# Design review of a minibinder against TonB

The target was the energy transducer TonB from Dokdonella sp., possibly a single domain of it: MANALARVLWVLALVAPSQAMGCEVLEKLPHPGTFKRVCPNFPCPPMYPRTAVRERLEGNVVLRVRVAADGSVLGASILKASAHSVLDEAAVQYVRASHFPVYTPPGSSAPACYLVRVPIAFRFEGSVDKS

The starting design was a 72-residue minibinder: GEIKLIFILPDEEGNEIKLEQVLEKDKNGKTVIFKLRRLDKDEEIELDENDPSVKEAYAYARDIVDEILDDQ

Co-folded model of the target and the binder:
């Protein structure tokens, strides 16, 4: 067994689960973005849930998003949940409804799937200030 | 009154952006719907009022403002 493991030592990194799944982990979104946006050159904010606005709920959500070769979302999982599930669900629905940039790996002629972390924070700075 | 909603998101390059969305009514009860401001650079973001996404966001913001601020 040591002989097979010794031979596989460097190859094990190549046959790791992420490589077996074929999706590369990216640190940043590929450029350019294809989101439909209200803001130039970046994604527009998600919809702040009405109940969260009413109750002044805040939180941070970190998602792991799996993006298909065509830029559609194959899946989204919560890496770090907020204190309020309504915010977590809003973040997931936001990325699932989004169309992410297409990624063509260096040295490849074809687009490929990828994984990317998407942090989303919801903050409320509201008073009942009506003036 | 007004409601300020703040979002922290990655941009297309993965850098952190802080956005402020302001929702309010004017004195006549008309919604001055939202202004997007980039807090990390202290810049106002221009919105294309003819964009269907912007029109949809205005309708949503009006519903929120009518529900929350009218209830007083």
């Amino acid at each position: 067994m040591a002989n097979a493991l010794a031979r596989v030592l460097w190859v094990l990194a190549l046959v790791a689960p992420s490589q077996a799944m074929g999706c590369e982990v990216l640190e940043k979104l590929p450029h350019p973005g294809t989101f439909k946006r209200v803001c130039p050159n970046f994604p527009c904010p998600p919809m702040y849930p009405r109940t969260a606005v009413r109750e002044r709920l805040e939180g941070n959500v970190v998602l792991r998003v799996r993006v298909a070769a065509d830029g559609s979302v194959l899946g989204a999982s919560i890496l770090k949940a907020s204190a309020h599930s309504v915010l977590d669900e809003a973040a997931v629905q936001y990325v699932r409804a989004s169309h992410f940039p297409v990624y063509t790996p260096p040295g490849s002629s074809a687009p490929a799937c990828y994984l990317v972390r998407v942090p989303i924070a919801f903050r409320f700075e509201g008073s009942v200030d009506k003036s | 009154g007004e409601i300020k909603l703040i979002f922290i998101l990655p941009d297309e390059e993965g850098n952190e952006i802080k956005l402020e969305q302001v929702l309010e009514k004017d004195k006549n009860g008309k919604t001055v719907i939202f202004k997007l401001r980039r807090l990390d650079k202290d810049e106002e973001i221009e919105l294309d009022e003819n964009d269907p996404s912007v029109k949809e966001a205005y309708a949503y913001a009006r519903d929120i403002v009518d529900e929350i601020l009218d209830d007083q």

The binder's first strand paired with a TonB strand running from Val118 to Glu125. Its side chains reached toward TonB's Pro45, Pro46, Tyr48, Phe122 and Phe124, while the binder's helix lay against a TonB helix bearing Arg50, Val53 and Arg54. All structures and binding outcomes here were computed, and none was measured.

Each step swapped residues in the incumbent, the best binder so far, and the swaps were carried forward only if predicted binding improved.

## 1. Positions 5, 11 and 46

The swaps were leucine 5 to isoleucine, aspartate 11 to asparagine and glutamate 46 to arginine. Leu5 had rested against TonB's Tyr48, Val53 and Phe124, Asp11 had grazed TonB's Leu29, and Glu46 had no lasting contact. Predicted binding was weaker. The binder shifted, Ile5 kept only TonB's Tyr48, and a backbone hydrogen bond to TonB's Ala121 disappeared. Isoleucine branches closer to the backbone, which may have fitted this pocket poorly.

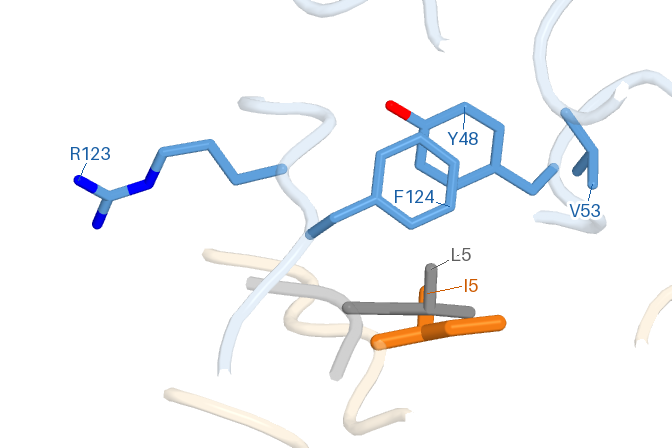
Leucine 5 (gray) to isoleucine (orange), with TonB's Tyr48, Val53, Arg123 and Phe124 in blue. Here and below, any dashes link polar atoms that lie close in one sampled model; the text counts only contacts that most of the models share.

## 2. Positions 14 and 64

This step changed glycine 14 to tyrosine and isoleucine 64 to glutamate. Gly14 had brushed TonB's Lys28, and the helix residue Ile64 had lightly met TonB's Tyr48, Arg50 and Val53. Predicted binding was reduced. The binder could not be placed reliably, although a charge at the largely nonpolar site around position 64 was a plausible cost.

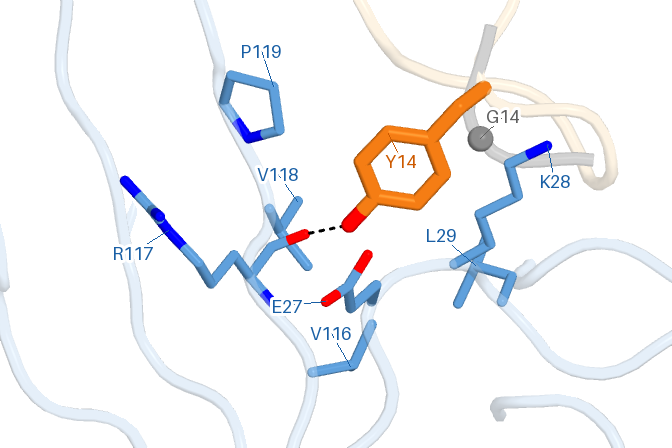
Glycine 14 to tyrosine, with TonB's Lys28, Leu29 and Val118.

## 3. Positions 2 and 60

Glutamate 2 to isoleucine accompanied tyrosine 60 to methionine. Glu2 had grazed TonB's Ser127, while Tyr60 had leaned on TonB's Met47 and Arg50 and hydrogen-bonded to its Tyr48 backbone. Predicted binding was essentially unchanged. The binder moved and Met60 kept only TonB's Met47, suggesting that the tyrosine's hydrogen bond was dispensable here.

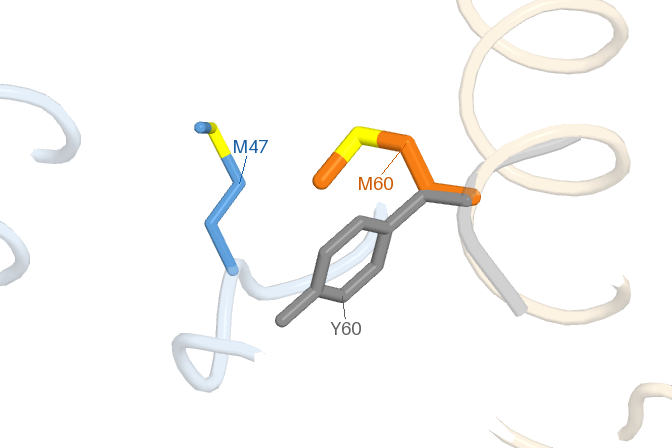
Tyrosine 60 to methionine beside TonB's Met47, with the old binder laid onto the new pose.

## 4. Positions 9 and 47

Next came leucine 9 to glycine and leucine 47 to tyrosine. Leu9, on the first strand, had covered TonB's Ile120, while Leu47 had sat free of the target in a loop. The variant was a poorer predicted binder. Gly9 merely skimmed TonB's Pro119, and the binder's Phe7 slid from TonB's Pro45 and Tyr48 toward its Tyr94 and Ile120. Flexible glycine, lacking a side chain, probably loosened the strand.

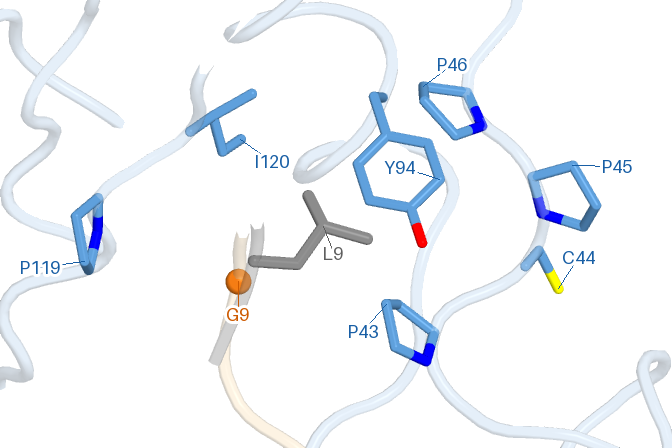
Leucine 9 to glycine, with TonB's Tyr94, Pro119 and Ile120.

## 5. Positions 5, 9 and 72

The step combined leucine 5 to phenylalanine, leucine 9 to arginine and glutamine 72 to aspartate. The leucines had met TonB's Tyr48, Val53, Phe124 and Ile120, and the terminal Gln72 had touched TonB's Lys130. Predicted binding was weaker. No dependable complex emerged, but extra bulk and charge may both have suited the leucines' hydrophobic sites badly.

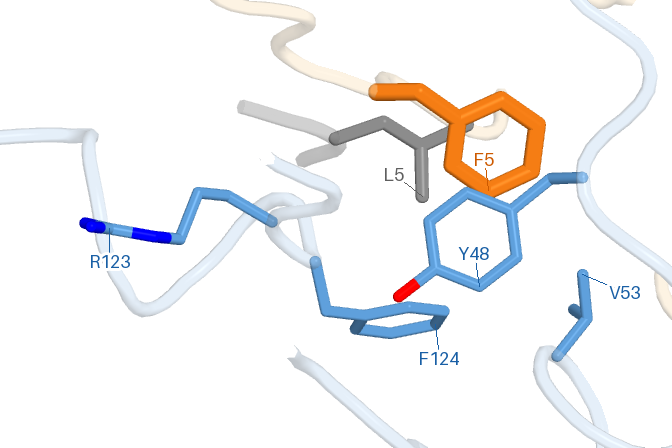
Leucine 5 to phenylalanine, with TonB's Tyr48, Val53 and Phe124.

## 6. Positions 1, 68 and 69

The swaps were glycine 1 to serine, isoleucine 68 to tyrosine and leucine 69 to phenylalanine. Ile68, late in the helix, had contacted TonB's Val53 and Arg54, and the other two had grazed TonB's tail. Predicted binding was stronger, and this design became the incumbent. Tyr68 kept both partners, reached TonB's Val128 and hydrogen-bonded to its Arg56. Ser1 and Phe69 made little or no contact, so the larger ring and its hydroxyl were the likeliest contributors.

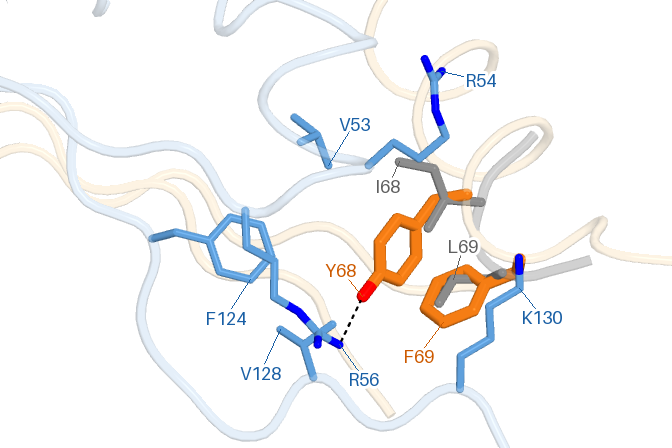
Isoleucine 68 to tyrosine and leucine 69 to phenylalanine, with TonB's Val53, Arg54, Arg56 and Val128.

## 7. Positions 34 and 41

Phenylalanine 34 to tyrosine, on the third strand, was paired with lysine 41 to leucine, in a loop. Neither old residue had engaged the target. Predicted binding stayed about the same, and neither new residue engaged it either. Elsewhere, the binder's Asp51 gained a hydrogen bond to TonB's Asn41 while the binder's Glu67 lost a salt bridge to TonB's Arg50, perhaps an even trade.

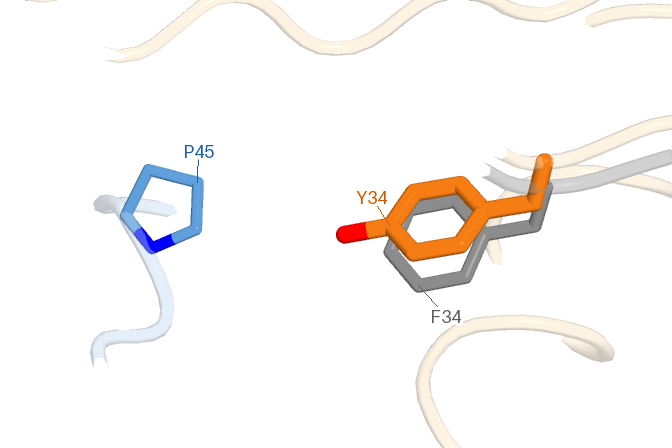
Phenylalanine 34 to tyrosine, with TonB's Pro45.

## 8. Positions 60, 64 and 68

Three helix swaps came together: tyrosine 60 to isoleucine, isoleucine 64 to phenylalanine and tyrosine 68 to glutamate. The old residues had lined TonB from Met47 to Arg56, with Ile64 against TonB's Val53. Predicted binding was far weaker. The binder's placement was uncertain, but removing both tyrosines while crowding the position between them may have spoiled the helix's fit.

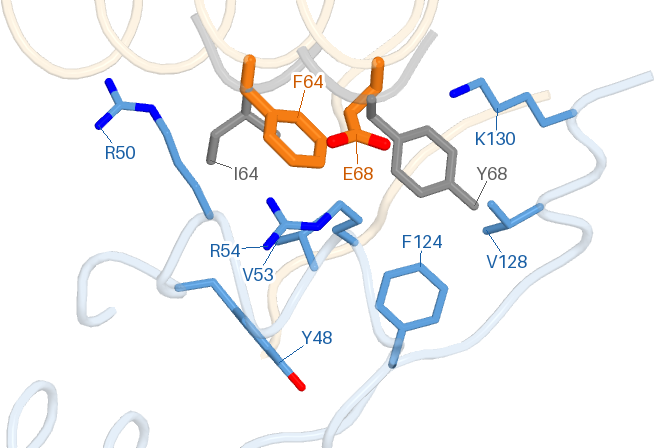
Tyrosine 68 to glutamate and isoleucine 64 to phenylalanine, laid onto the earlier design's pose, with TonB's Arg50, Val53 and Arg54.

## 9. Positions 7, 36 and 69

This step changed phenylalanine 7 to histidine, leucine 36 to phenylalanine and phenylalanine 69 to lysine. Phe7 had nestled among TonB's Pro45, Pro46, Tyr48 and Phe122, Leu36 had met TonB's Pro45, and Phe69 had no regular partner. The result was a much poorer predicted binder. In a shifted complex, His7 made only glancing contacts and Phe36 moved to TonB's Phe42 and Pro43. The smaller, polar histidine probably failed to fill a hydrophobic pocket.

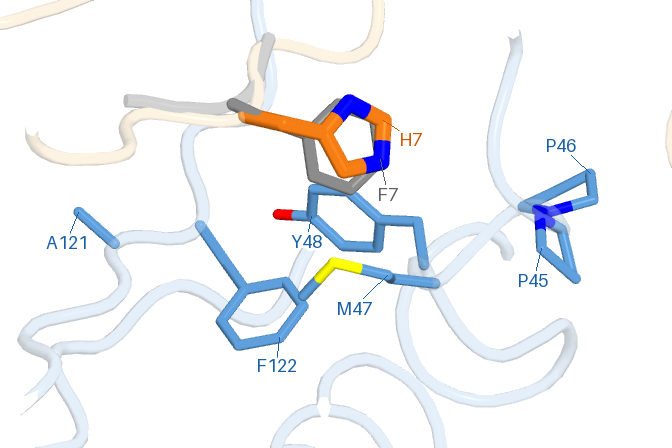
Phenylalanine 7 to histidine, with TonB's Pro45, Pro46, Tyr48 and Phe122.

## 10. Positions 13, 63 and 64

The swaps were glutamate 13 to aspartate, aspartate 63 to glutamate and isoleucine 64 to valine. Glu13 had been free of the target, Asp63 had formed a salt bridge with TonB's Arg50, and Ile64 had touched TonB's Val53. Predicted binding improved, and all three were kept. Val64 met both of those target residues, although Glu63 only brushed the arginine. The binder's Lys4 gained a backbone bond to TonB's Gly126, and Tyr68 exchanged TonB's Val128 for its Phe124 and Ser127. The smaller valine may have let the helix settle more snugly.

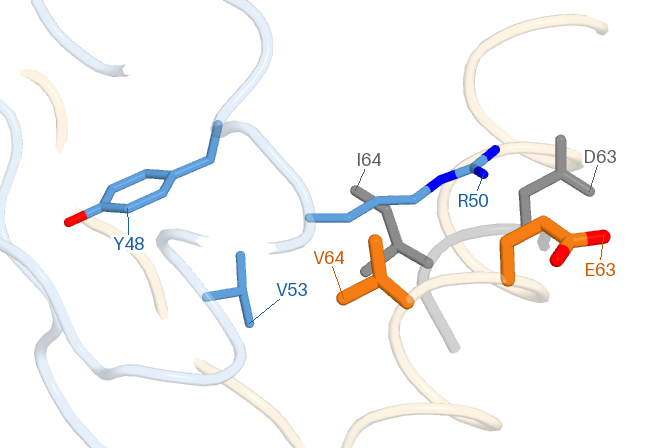
Isoleucine 64 to valine and aspartate 63 to glutamate, with TonB's Tyr48, Arg50 and Val53.

## 11. Positions 20 and 34

Glutamate 20 to glutamine, on the second strand, accompanied phenylalanine 34 to tyrosine. Neither old residue had held a target contact. This was a better predicted binder and became the incumbent. Gln20 hydrogen-bonded to TonB's Glu125, Tyr34 grazed TonB's Pro45, and the binder's Asp51 again bonded to TonB's Asn41. Since Tyr34 had brought no gain in step 7, the likelier cause was replacing a negative charge near the target's glutamate with a hydrogen-bond donor.

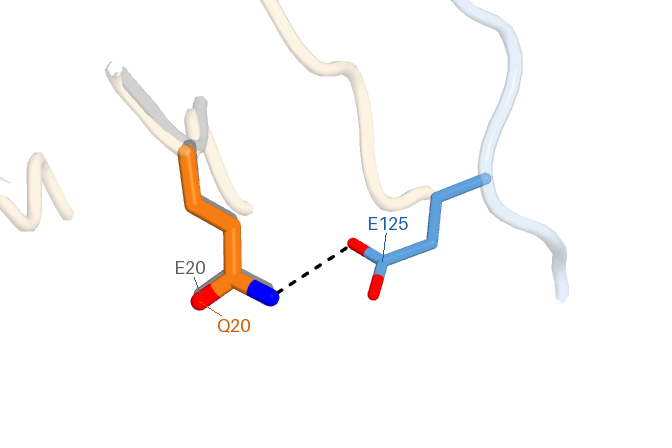
Glutamate 20 to glutamine, with TonB's Glu125.

## 12. Positions 3 and 63

Next were isoleucine 3 to valine and glutamate 63 to alanine. Ile3 had pressed against TonB's Val53 and Phe124, and in this incumbent Glu63 had a salt bridge to TonB's Arg50. Predicted binding was sharply reduced. Val3 scarcely reached TonB's Val53, and Ala63 touched the arginine without balancing its charge. Either loss could have been responsible.

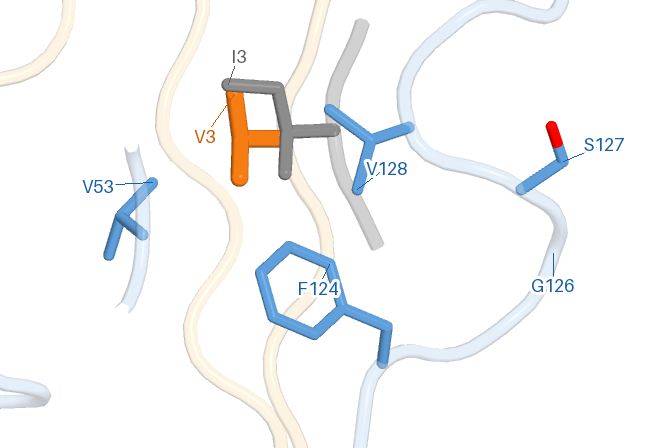
Isoleucine 3 to valine, with TonB's Val53 and Phe124.

## 13. Positions 2, 6 and 12

The step combined glutamate 2 to threonine, isoleucine 6 to glutamate and glutamate 12 to histidine. Glu2 had paired with TonB's Val128 backbone, Ile6 had lain across TonB's Arg123 and Glu125, and Glu12 had skimmed TonB's loop from Leu29 to Phe35. Predicted binding was much weaker. His12 reached TonB's His31, but Thr2 lost contact and Glu6 sat close to TonB's Glu125, which lost its bond to the binder's Gln20. Charge repulsion and frayed strand pairing were likely causes.

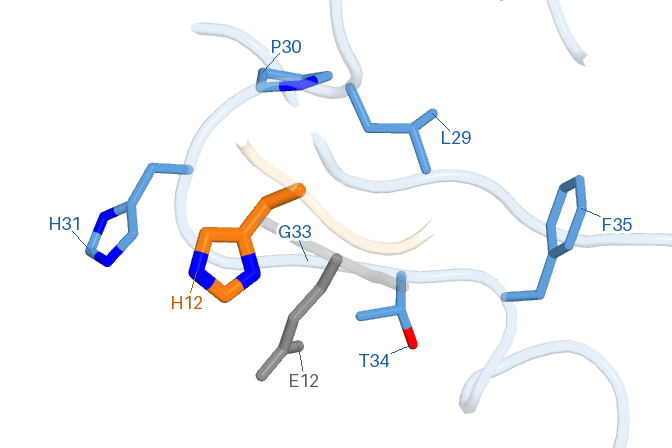
Glutamate 12 to histidine, with TonB's Leu29, His31 and Phe35.

## 14. Positions 5, 64 and 68

The swaps were leucine 5 to tyrosine, valine 64 to serine and tyrosine 68 to leucine. All three old residues had gathered around TonB's Val53. The variant was a far poorer predicted binder. Tyr5 kept the leucine's partners, but Ser64 only grazed TonB's Arg50, and Leu68 lacked the hydrogen bonds to TonB's Arg56 and Ser127. The binder's Ile3 also left TonB's Val53, suggesting that the whole hydrophobic cluster had loosened.

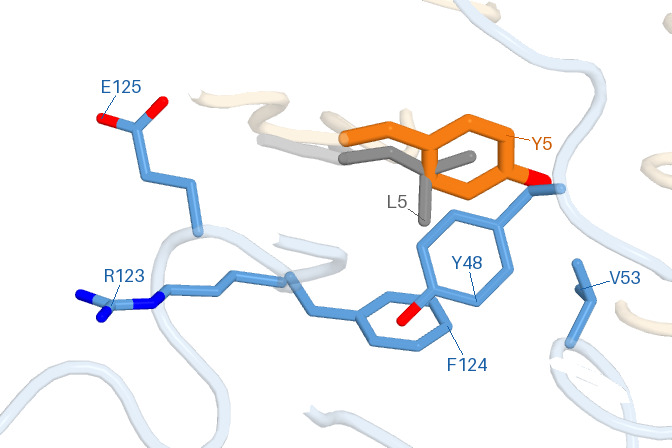
Leucine 5 to tyrosine, with TonB's Tyr48, Val53 and Phe124.

## 15. Positions 8, 19 and 36

This step changed isoleucine 8 to alanine, leucine 19 to glycine and leucine 36 to methionine. Ile8 had rested on TonB's Ala121, and both leucines on TonB's Pro45. Predicted binding was greatly reduced. Met36 preserved the old contacts, but Ala8 retained only its backbone bond and Gly19 lost the target. The two truncations probably cost interface packing and may have destabilized the binder's sheet.

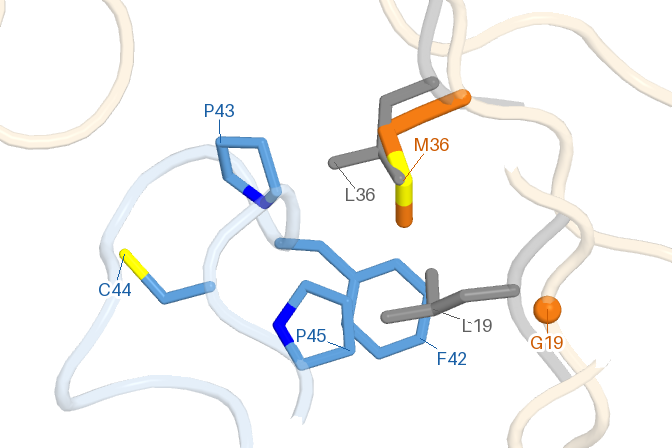
Leucine 36 to methionine and leucine 19 to glycine, with TonB's Phe42 and Pro45.

## 16. Positions 6, 7 and 12

Isoleucine 6 to glutamine came with phenylalanine 7 to methionine and glutamate 12 to leucine. Ile6 had spanned TonB's Arg123 and Glu125, Phe7 had filled the proline-lined pocket, and Glu12 had brushed the loop around TonB's Leu29. Predicted binding was weaker. Gln6 hydrogen-bonded to TonB's Glu125 and Leu12 settled against the loop, but Met7 lost TonB's Pro45 and Tyr48 while gaining its Tyr94. Losing the ring may have outweighed the additions.

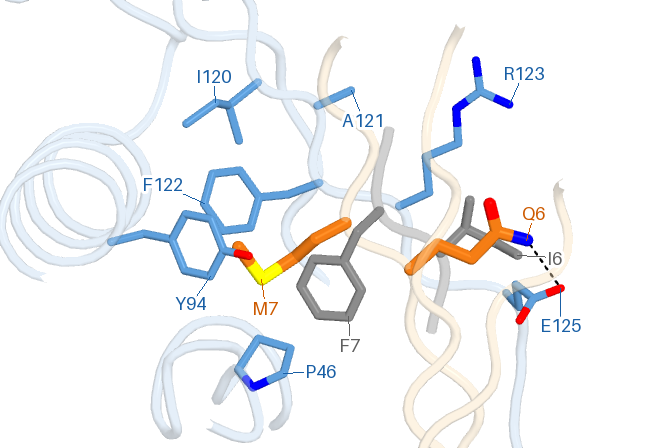
Phenylalanine 7 to methionine and isoleucine 6 to glutamine, with TonB's Pro46, Tyr94, Phe122 and Glu125.

## 17. Positions 1, 10 and 53

The swaps were serine 1 to tyrosine, proline 10 to glutamate and serine 53 to tyrosine. Ser1 had bonded to TonB's Lys130 backbone, Pro10 had met TonB's Arg37, Val118 and Pro119, and Ser53 had touched TonB's Cys39 and Phe42. Predicted binding was about unchanged. Tyr53 spread onto TonB's Cys44, Pro45 and Met47, while Tyr1 moved to TonB's Asp129 and Glu10 kept only its Pro119. Gains and losses possibly cancelled.

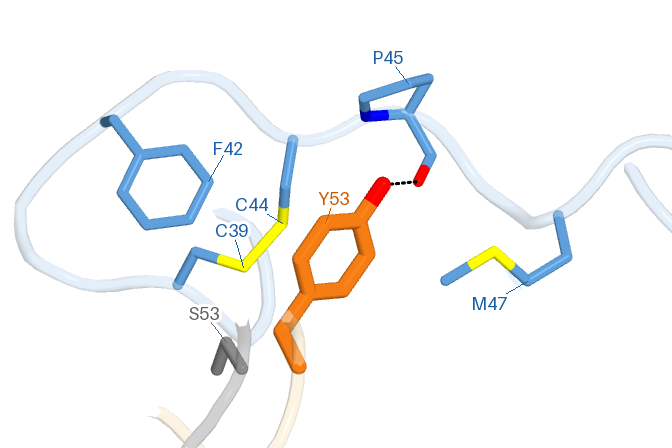
Serine 53 to tyrosine, with TonB's Cys39, Phe42, Cys44, Pro45 and Met47.

## 18. Positions 2 and 7

Glutamate 2 to aspartate was paired with phenylalanine 7 to valine. Glu2 had held TonB's Val128, and Phe7 had bridged TonB's Pro45, Pro46, Tyr48 and Phe122. This made a poorer predicted binder. Val7 reached only TonB's Phe122, and Asp2 lost the backbone pairing. An underfilled pocket and a looser strand end were both plausible reasons.

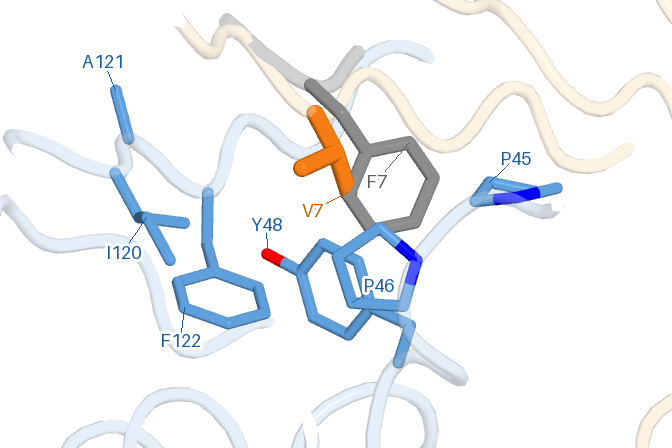
Phenylalanine 7 to valine, with TonB's Pro45, Pro46, Tyr48 and Phe122.

## 19. Positions 34 and 67

This step changed tyrosine 34 to arginine and glutamate 67 to arginine. Tyr34 had grazed TonB's Pro45, and Glu67 had formed salt bridges with TonB's Arg50 and Arg54. Predicted binding was far weaker. Arg34 made no lasting contact, while Arg67 put a positive charge beside TonB's Arg50. That reversal probably dominated, even though the binder's Asp71 picked up a salt bridge to TonB's Arg54.

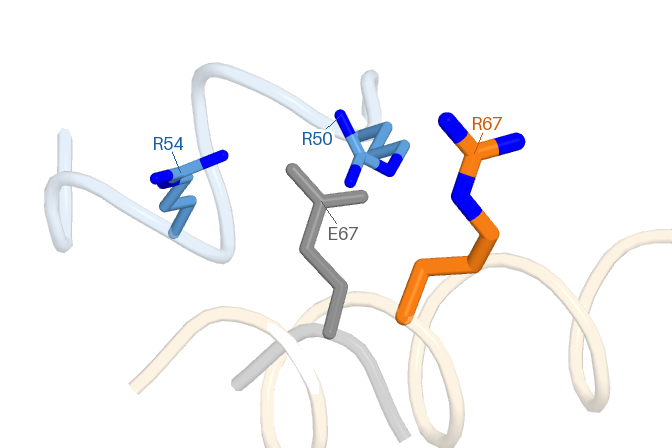
Glutamate 67 to arginine, with TonB's Arg50 and Arg54.

## The final design and what the predictions favored

The best design came from step 11 and carried the swaps of steps 6, 10 and 11. Its predicted binding was far stronger than the starting design's, and its interface was modelled with confidence.

Its sequence was: SEIKLIFILPDEDGNEIKLQQVLEKDKNGKTVIYKLRRLDKDEEIELDENDPSVKEAYAYAREVVDEYFDDQ

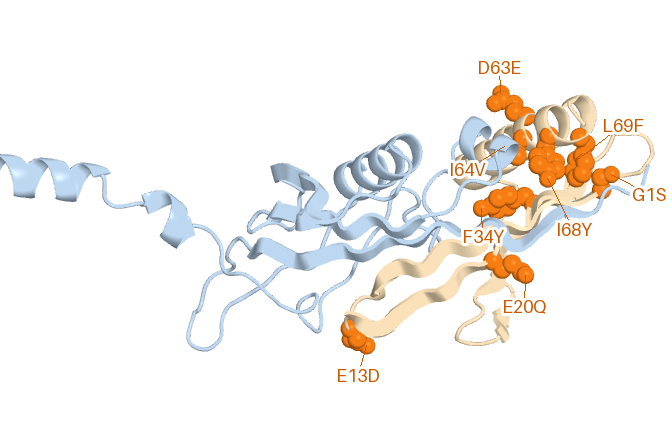
The final complex, with TonB in pale blue, the binder in pale orange and side chains that differ from the start as orange spheres.

Because swaps always came in groups, the preferences at individual positions remained inferences. The predictions favored a first strand paired along TonB from Ala121 to Val128, with the binder's Ile3, Leu5, Phe7 and Leu9 forming a hydrophobic face. Every variant that altered one of these four had weaker predicted binding. The binder's Leu19 and Leu36 extended that face over TonB's Pro45.

On the binder's helix, the predictions favored a compact nonpolar valine at 64, a tyrosine at 68 that could both pack and hydrogen-bond, and acids at 63 and 67 facing TonB's Arg50 and Arg54. Near TonB's Glu125, they favored a neutral donor such as the binder's Gln20. They argued against an acid at binder position 6, a positive charge at 67, polar or bulky residues at 64, glycine in place of the strand leucines, and giving up the phenyl ring at 7.